# Nanobody substitutions against a VOC family protein

A tyrosine on a β-strand is the most distinctive residue of this site on a VOC family protein from Actinomycetes, which also takes in a helix and nearby loops. All structures and binding effects here are predicted by computer, and none is measured.

Target: MHRPTPHRRRLPGRRLVTIDLIVIHTNRLEECRAFYAGLGLDLVPEKHGTGPDHYAAVFADGGVLELYPATRRPETGYLRLGLTAPTHDAEGRTPGRYTLTDPDGRTVVLTVPEPGR

Starting nanobody: QVQLVESGGGLVQAGGSLRLSCAASGFTDSIIVSGWYRQAPGKEREFVAAITSRDGSAYYADSVKGRFTISRDNAKNTVYLQMNSLKPEDTAVYYCAVIARFSSSAGDPYDYWGQGTQVTVSS

The two are predicted to dock like this:
């Protein structure tokens, strides 16, 4: 049976497991690229072997977000991303937490931290 | 909160050029992406081009790459779409749209749209 999960549970093992790669397949490749670039993700062209051309961005911790055309695989569909922008980012430096929608309807929660944090 | 006004549409022969303008006013400091979309009769609205506010990087639909150029005049809060080598297939109403940090509409990536400007390319 479903066991109760504490609604305020802490995640003390965060340093032991990291996200190395997330791949999003989309029919709106260039539109998504522009959206995430607007948030500060530098999505650069990549190609691996005989696979399709795609885009990749590297997070500060070395993890990677990739955007692929949905040609060999179906669209990834909905997911929610939490992203934190650096405080010295020139774009929209007003601190706050912003809820945005990407071109495919995904929720992106962007946190702009206060300066000096 | 952001108002957008397009201009520069019109009738042009195939092979010709037009330059569209999108003047933004209001809370323009909140804009992170400015873009152009188009809609031909009986078709869905489609992406044309976008430019980011943070570094001016530009992105294009495959159908317009090499022919259209999006640019921005930061001092005037105006975005341009230079359309060269126009084809009858480019005939559409062209809309300017922006993404702002202060979204007021859940489920839509673009919060603010202009009224549209007609571009007609005759053969």
């Amino acid at each position: 049976m479903h066991r109760p999960t504490p609604h305020r549970r802490r995640l003390p093992g965060r340093r032991l497991v990291t996200i190395d790669l997330i791949v999003i397949h989309t029919n709106r490749l260039e539109e998504c690229r522009a959206f995430y670039a607007g948030l500060g993700l530098d999505l650069v062209p990549e190609k691996h072997g005989t696979g399709p051309d795609h885009y990749a961005a590297v997070f500060a911790d070395g993890g990677v977000l990739e955007l692929y055309p949905a040609t060999r695989r179906p669209e990834t569909g909905y997911l929610r991303l939490g992203l934190t922008a650096p405080t010295h980012d020139a774009e929209g430096r007003t601190p706050g937490r912003y809820t945005l929608t990407d071109p495919d309807g995904r929720t992106v929660v962007l946190t702009v931290p206060e300066p000096g944090r | 909160q952001v108002q957008l006004v397009e201009s520069g549409g019109g009738l042009v022969q195939a092979g010709g050029s037009l330059r569209l303008s999108c003047a933004a006013s209001g809370f323009t400091d909140s804009i992170i992406v400015s873009g152009w979309y188009r809609q031909a009769p009986g078709k869905e609205r489609e992406f044309v081009a976008a430019i980011t506010s943070r570094d001016g990087s530009a992105y294009y639909a495959d159908s317009v790459k090499g022919r259209f150029t999006i640019s921005r005049d930061n001092a005037k809060n105006t975005v341009y779409l230079q359309m060269n080598s126009l084809k009858p297939e480019d005939t559409a109403v062209y809309y300017c749209a922006v993404i702002a940090r202060f979204s007021s509409s859940a489920g839509d990536p673009y919060d603010y749209w202009g009224q549209g400007t007609q571009v007609t390319v005759s053969s």

Numbering is sequential along each chain, with no antibody scheme. Residues belong to the binder unless marked as the target's. Each step modifies the baseline, the best design so far.

Initially, framework residues Tyr37, Phe47 and Lys65 meet target Glu30 and Glu31. CDR2 covers the helix around target Ala37, while CDR3 reaches target Phe35 and the strand tyrosine, target Tyr98.

## Step 1: Glutamine in place of Ala100, serine in place of Asp108

The modelled interface improves, and this becomes the baseline. Before and after, these CDR3 positions only graze target Leu100 and Thr101, respectively. The gains appear elsewhere, with Ile32 settling against target Gly38 and Pro109 against target Phe35. The loops may sit better, but neither substitution can be credited alone.

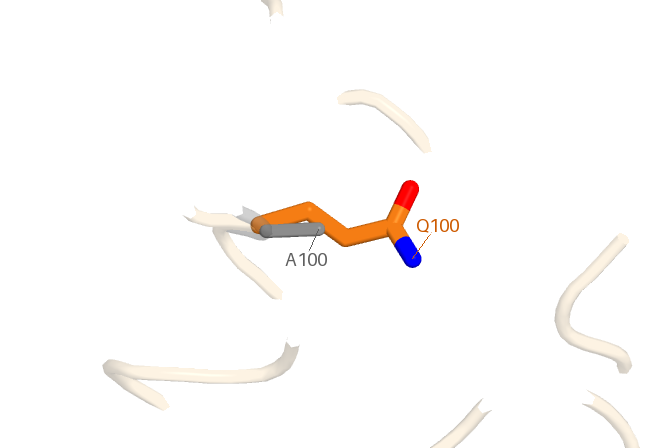
Glutamine in place of Ala100, with the old side chain gray and the new orange; target residues, blue in close-ups, are too distant to draw. Each close-up shows one of several predicted models, with close polar atoms joined by dashes; the text counts only contacts that most of the models share.

## Step 2: Glycine in place of Tyr59, asparagine in place of Ser108

This pair is predicted to weaken binding greatly. The CDR2 tyrosine lies across target Arg33, Ala34 and Ala37, whereas glycine only brushes target Glu30 and Arg33. Position 108 stays marginal, and Pro109 loses target Phe35. Losing the ring is the likelier cause, and a few new contacts along the helix do not compensate.

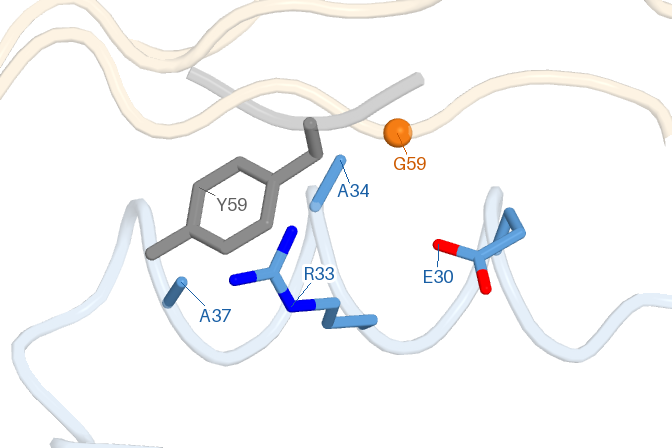
Glycine in place of Tyr59, with target Glu30, Arg33, Ala34 and Ala37.

## Step 3: Glycine in place of Phe102, arginine in place of Ser104

The variant is a far poorer predicted binder, with no reliable pose. In the baseline's CDR3, Phe102 rests on target Tyr98 and Ser104 hydrogen-bonds to the backbone of target Thr101. Removing an aromatic contact or crowding the strand with arginine could each be responsible.

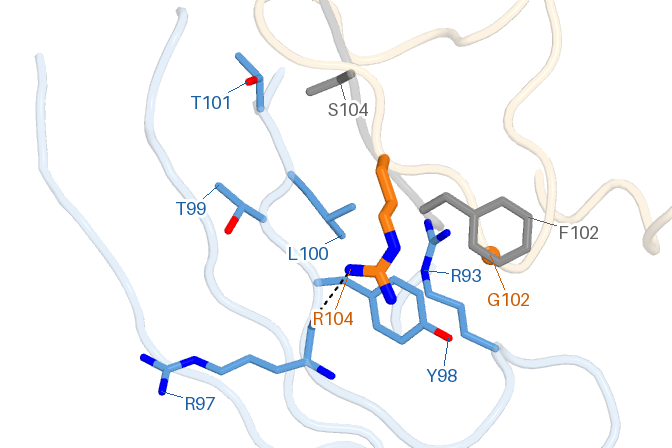
Glycine in place of Phe102 and arginine in place of Ser104, near target Tyr98 and Thr101.

## Step 4: Lysine in place of Val33

Lysine here is predicted to be severely damaging, and the binder cannot be placed with confidence. This CDR1 valine lightly touches target Ala34, Phe35 and Gly38. A long, charged side chain probably finds neither room nor a partner on that nonpolar patch.

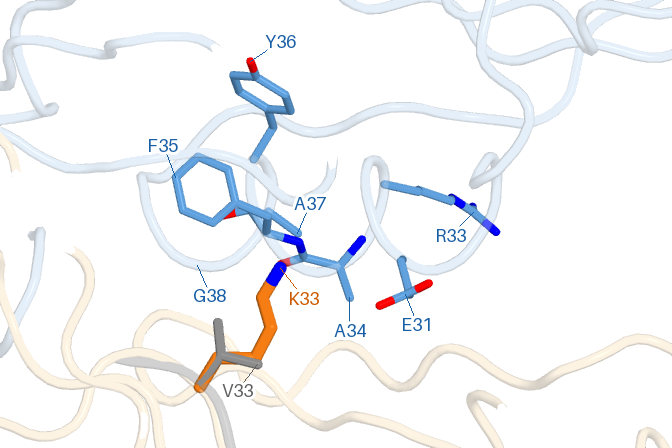
Lysine in place of Val33, overlaid on the earlier pose near target Ala34, Phe35 and Gly38.

## Step 5: Tryptophan in place of Thr52, threonine in place of Gly107

The modelled interface deteriorates sharply, leaving no dependable pose. Thr52 in CDR2 fits against target Ala37 and Gly38, small residues that let the binder approach closely, so tryptophan may be too bulky. Gly107 scarcely reaches target Thr101, but replacing it could also restrict the shape of CDR3.

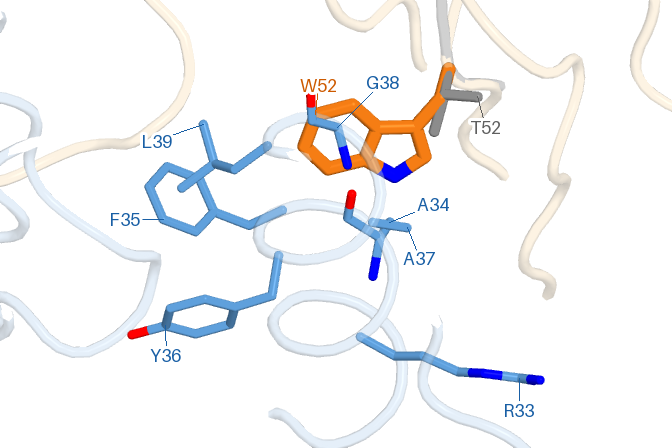
Tryptophan in place of Thr52, overlaid on the earlier pose near target Ala37 and Gly38.

## Step 6: Threonine in place of Ile32, leucine in place of Arg101

This design is expected to be a stronger binder and takes over as the baseline. Arg101 in CDR3 lies against target Tyr98 and Arg93, putting two positive charges close together. Leucine keeps both contacts, removes the like-charge pairing and adds target Leu100 and Leu110, which plausibly explains the gain. In CDR1, threonine retains isoleucine's contact with target Gly38 but gives up target Leu39.

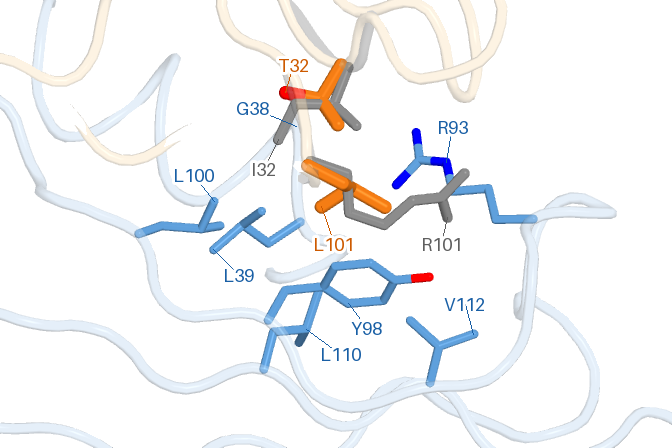
Leucine in place of Arg101 and threonine in place of Ile32, with target Gly38, Leu39, Arg93, Tyr98, Leu100 and Leu110.

## Step 7: Arginine in place of Leu101, valine in place of Pro109

Together these are predicted to weaken binding drastically, and no convincing pose emerges. Arginine brings positive charge back toward target Arg93. Valine replaces a rigid CDR3 proline that sits against target Phe35, Asp102 and Pro103. Either could contribute.

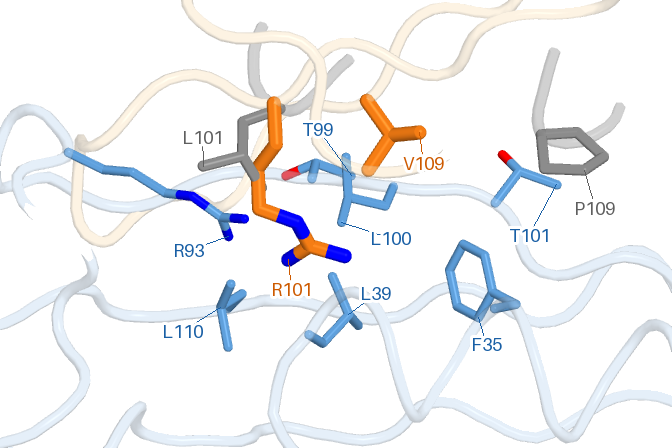
Arginine in place of Leu101 and valine in place of Pro109, overlaid on the earlier pose near target Phe35, Arg93 and Leu100.

## Step 8: Tyrosine in place of Ser53, arginine in place of Ser105

The result is a poorer predicted binder. Ser53 in CDR2 just reaches target Glu91, while tyrosine finds no consistent contact. CDR3 position 105 skims target Thr101 with either side chain. Such small contact changes do not explain the decline.

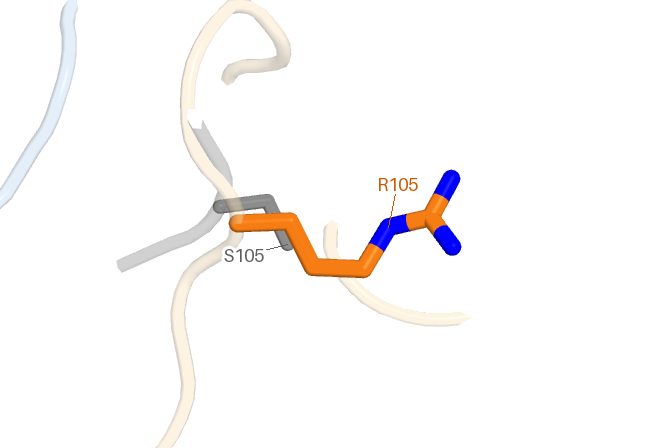
Arginine in place of Ser105, with no target residue near enough to draw.

## Step 9: Tyrosine in place of Thr52, methionine in place of Arg54

Expect a much weaker binder, whose pose is uncertain. Arg54 in CDR2 contacts target Gly40 and Glu91 and forms a salt bridge with target Asp89, which methionine cannot make. Tyrosine again puts a large ring by target Ala37 and Gly38, though its effect is not isolated.

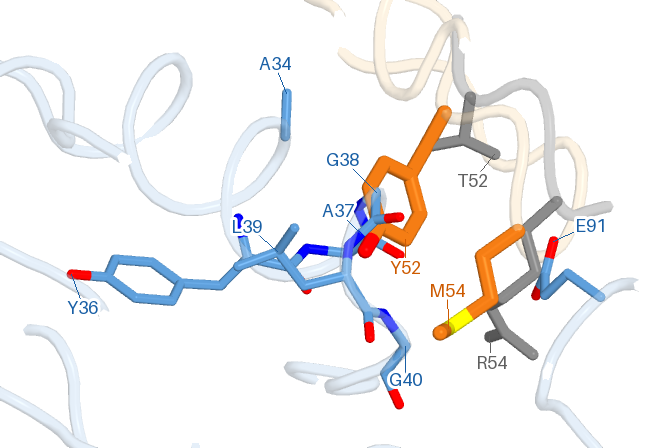
Tyrosine in place of Thr52 and methionine in place of Arg54, overlaid on the earlier pose near target Ala37, Gly38, Gly40 and Glu91.

## Step 10: Aspartate in place of Tyr110

This substitution is predicted to be highly damaging and yields no trustworthy pose. Tyr110 has only a glancing contact with target Glu31. Aspartate might repel that glutamate, or the ring may be needed to support CDR3.

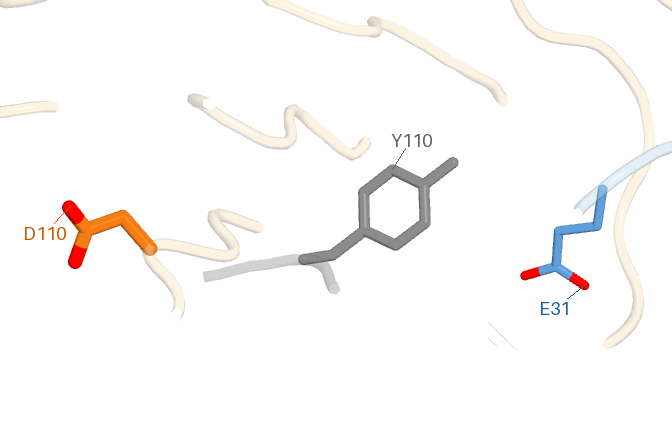
Aspartate in place of Tyr110, overlaid on the earlier pose beside target Glu31.

## Step 11: Arginine in place of Leu101

Even alone, arginine makes a far poorer predicted binder, without a reliable pose. Leucine's packing against target Arg93, Tyr98, Leu100 and Leu110 is exchanged for a charge that probably suits none of them. This supports leucine as the useful substitution in step 6.

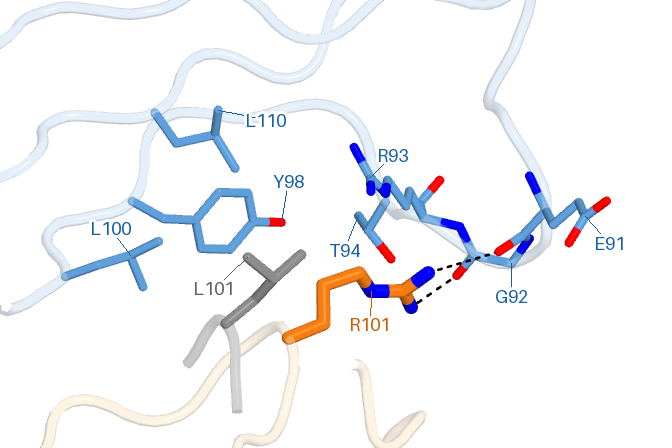
Arginine in place of Leu101, with target Arg93, Tyr98, Leu100 and Leu110.

## Step 12: Phenylalanine in place of Gln100

The modelled interface deteriorates badly. Both side chains make only faint contact with target Leu100, so the contacts offer no explanation. The ring may disturb CDR3 itself.

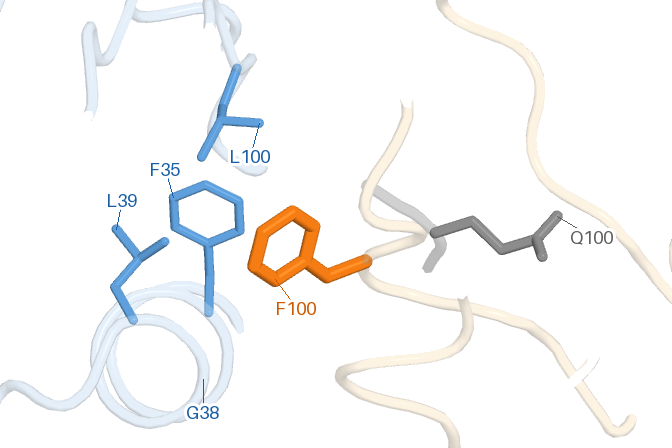
Phenylalanine in place of Gln100, with the old binder overlaid on the new pose near target Phe35 and Leu100.

## Step 13: Isoleucine in place of Thr32

Restoring isoleucine is predicted to be advantageous, and it is carried forward. Both residues contact target Gly38, but Ser104 now gains a backbone-to-backbone hydrogen bond with target Thr99. A nonpolar side chain of moderate size may help seat CDR3 along the strand.

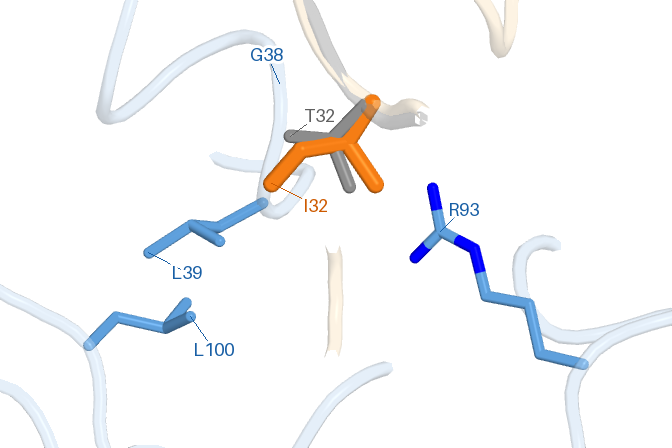
Isoleucine in place of Thr32, with target Gly38, Leu39, Arg93 and Leu100.

## Step 14: Phenylalanine in place of Ile32

The larger residue is predicted to weaken binding. It reaches beyond target Gly38 to target Phe35, Leu39 and Leu100, yet the bond between Ser104 and target Thr99 disappears. The extra packing seems to come at the expense of CDR3's fit.

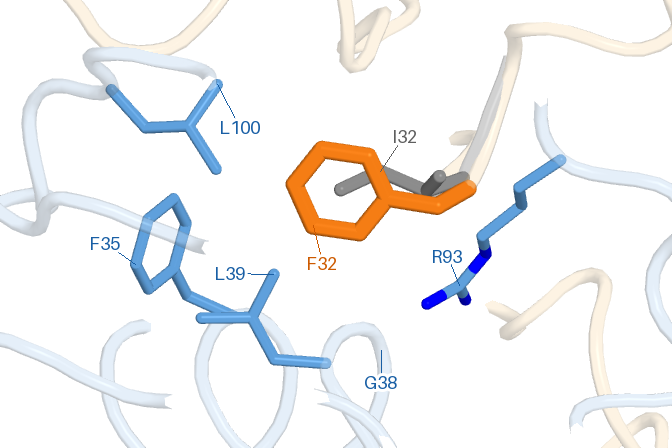
Phenylalanine in place of Ile32, with target Phe35, Gly38, Leu39 and Leu100.

## Step 15: Arginine in place of Leu101, arginine in place of Ser108

This variant is expected to be a far weaker binder and has no credible pose. Ser108 hardly touches target Thr101, whereas Leu101 sits against target Arg93, Tyr98 and Leu100. Step 11 makes position 101 the main suspect, although the starting design does dock with arginine there.

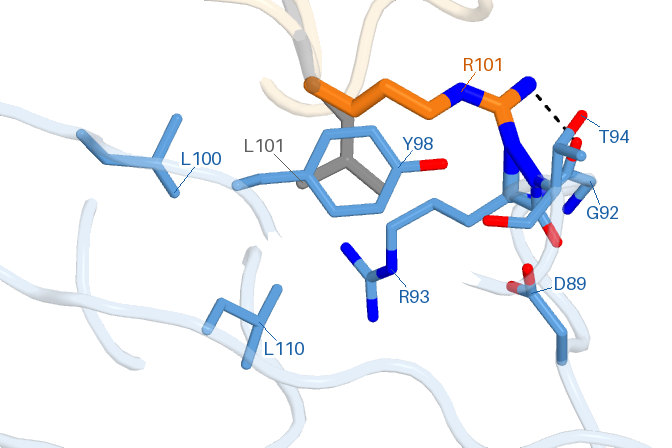
Arginine in place of Leu101, with target Arg93, Tyr98 and Leu100.

## Step 16: Tyrosine in place of Leu101, histidine in place of Pro109

The modelled interface deteriorates greatly. Tyrosine hydrogen-bonds to target Arg93 and keeps target Tyr98, but trades target Leu100 for Leu110. Histidine holds target Asp102 and Pro103 while losing target Phe35, and Ser104's bond to target Thr99 goes too. These losses apparently outweigh the new hydrogen bond.

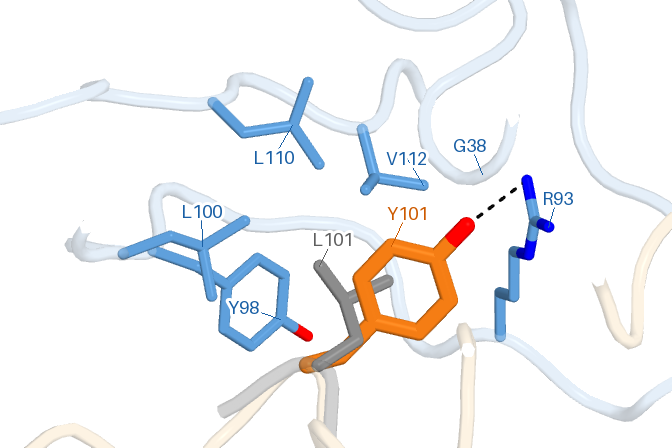
Tyrosine in place of Leu101, with target Arg93, Tyr98, Leu100 and Leu110.

## The resulting design

The best design comes from step 13 and differs from the start by Gln100, Leu101 and Ser108. It is a far better predicted binder, with a confidently modelled interface.

Final nanobody: QVQLVESGGGLVQAGGSLRLSCAASGFTDSIIVSGWYRQAPGKEREFVAAITSRDGSAYYADSVKGRFTISRDNAKNTVYLQMNSLKPEDTAVYYCAVIQLFSSSAGSPYDYWGQGTQVTVSS

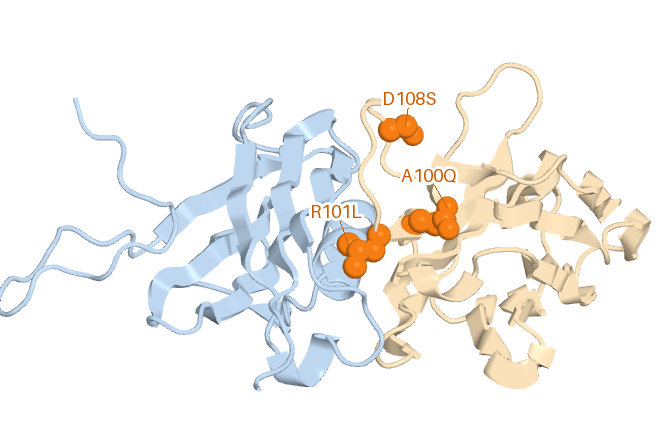
The final complex, with the target pale blue, the binder pale orange and the changed side chains as orange spheres.

## What this target wants from a binder

Along the helix, the predictions favor isoleucine at 32, compact residues at 33 and 52, and a broad ring at 59. Arg54 supplies the salt bridge to target Asp89, while Tyr37, Phe47 and Lys65 engage target Glu30 and Glu31. The case for positions 52, 54 and 59 rests on paired substitutions, and the framework contacts are untested.

In CDR3, the predictions favor leucine at 101 against target Arg93, Tyr98 and Leu100, with Ile99 and Pro109 on target Phe35 and Ser104's backbone bonded to target Thr99. They argue against positive charge at 33 or 101, aspartate at 110, and aromatic bulk at 32, 100 and probably 52.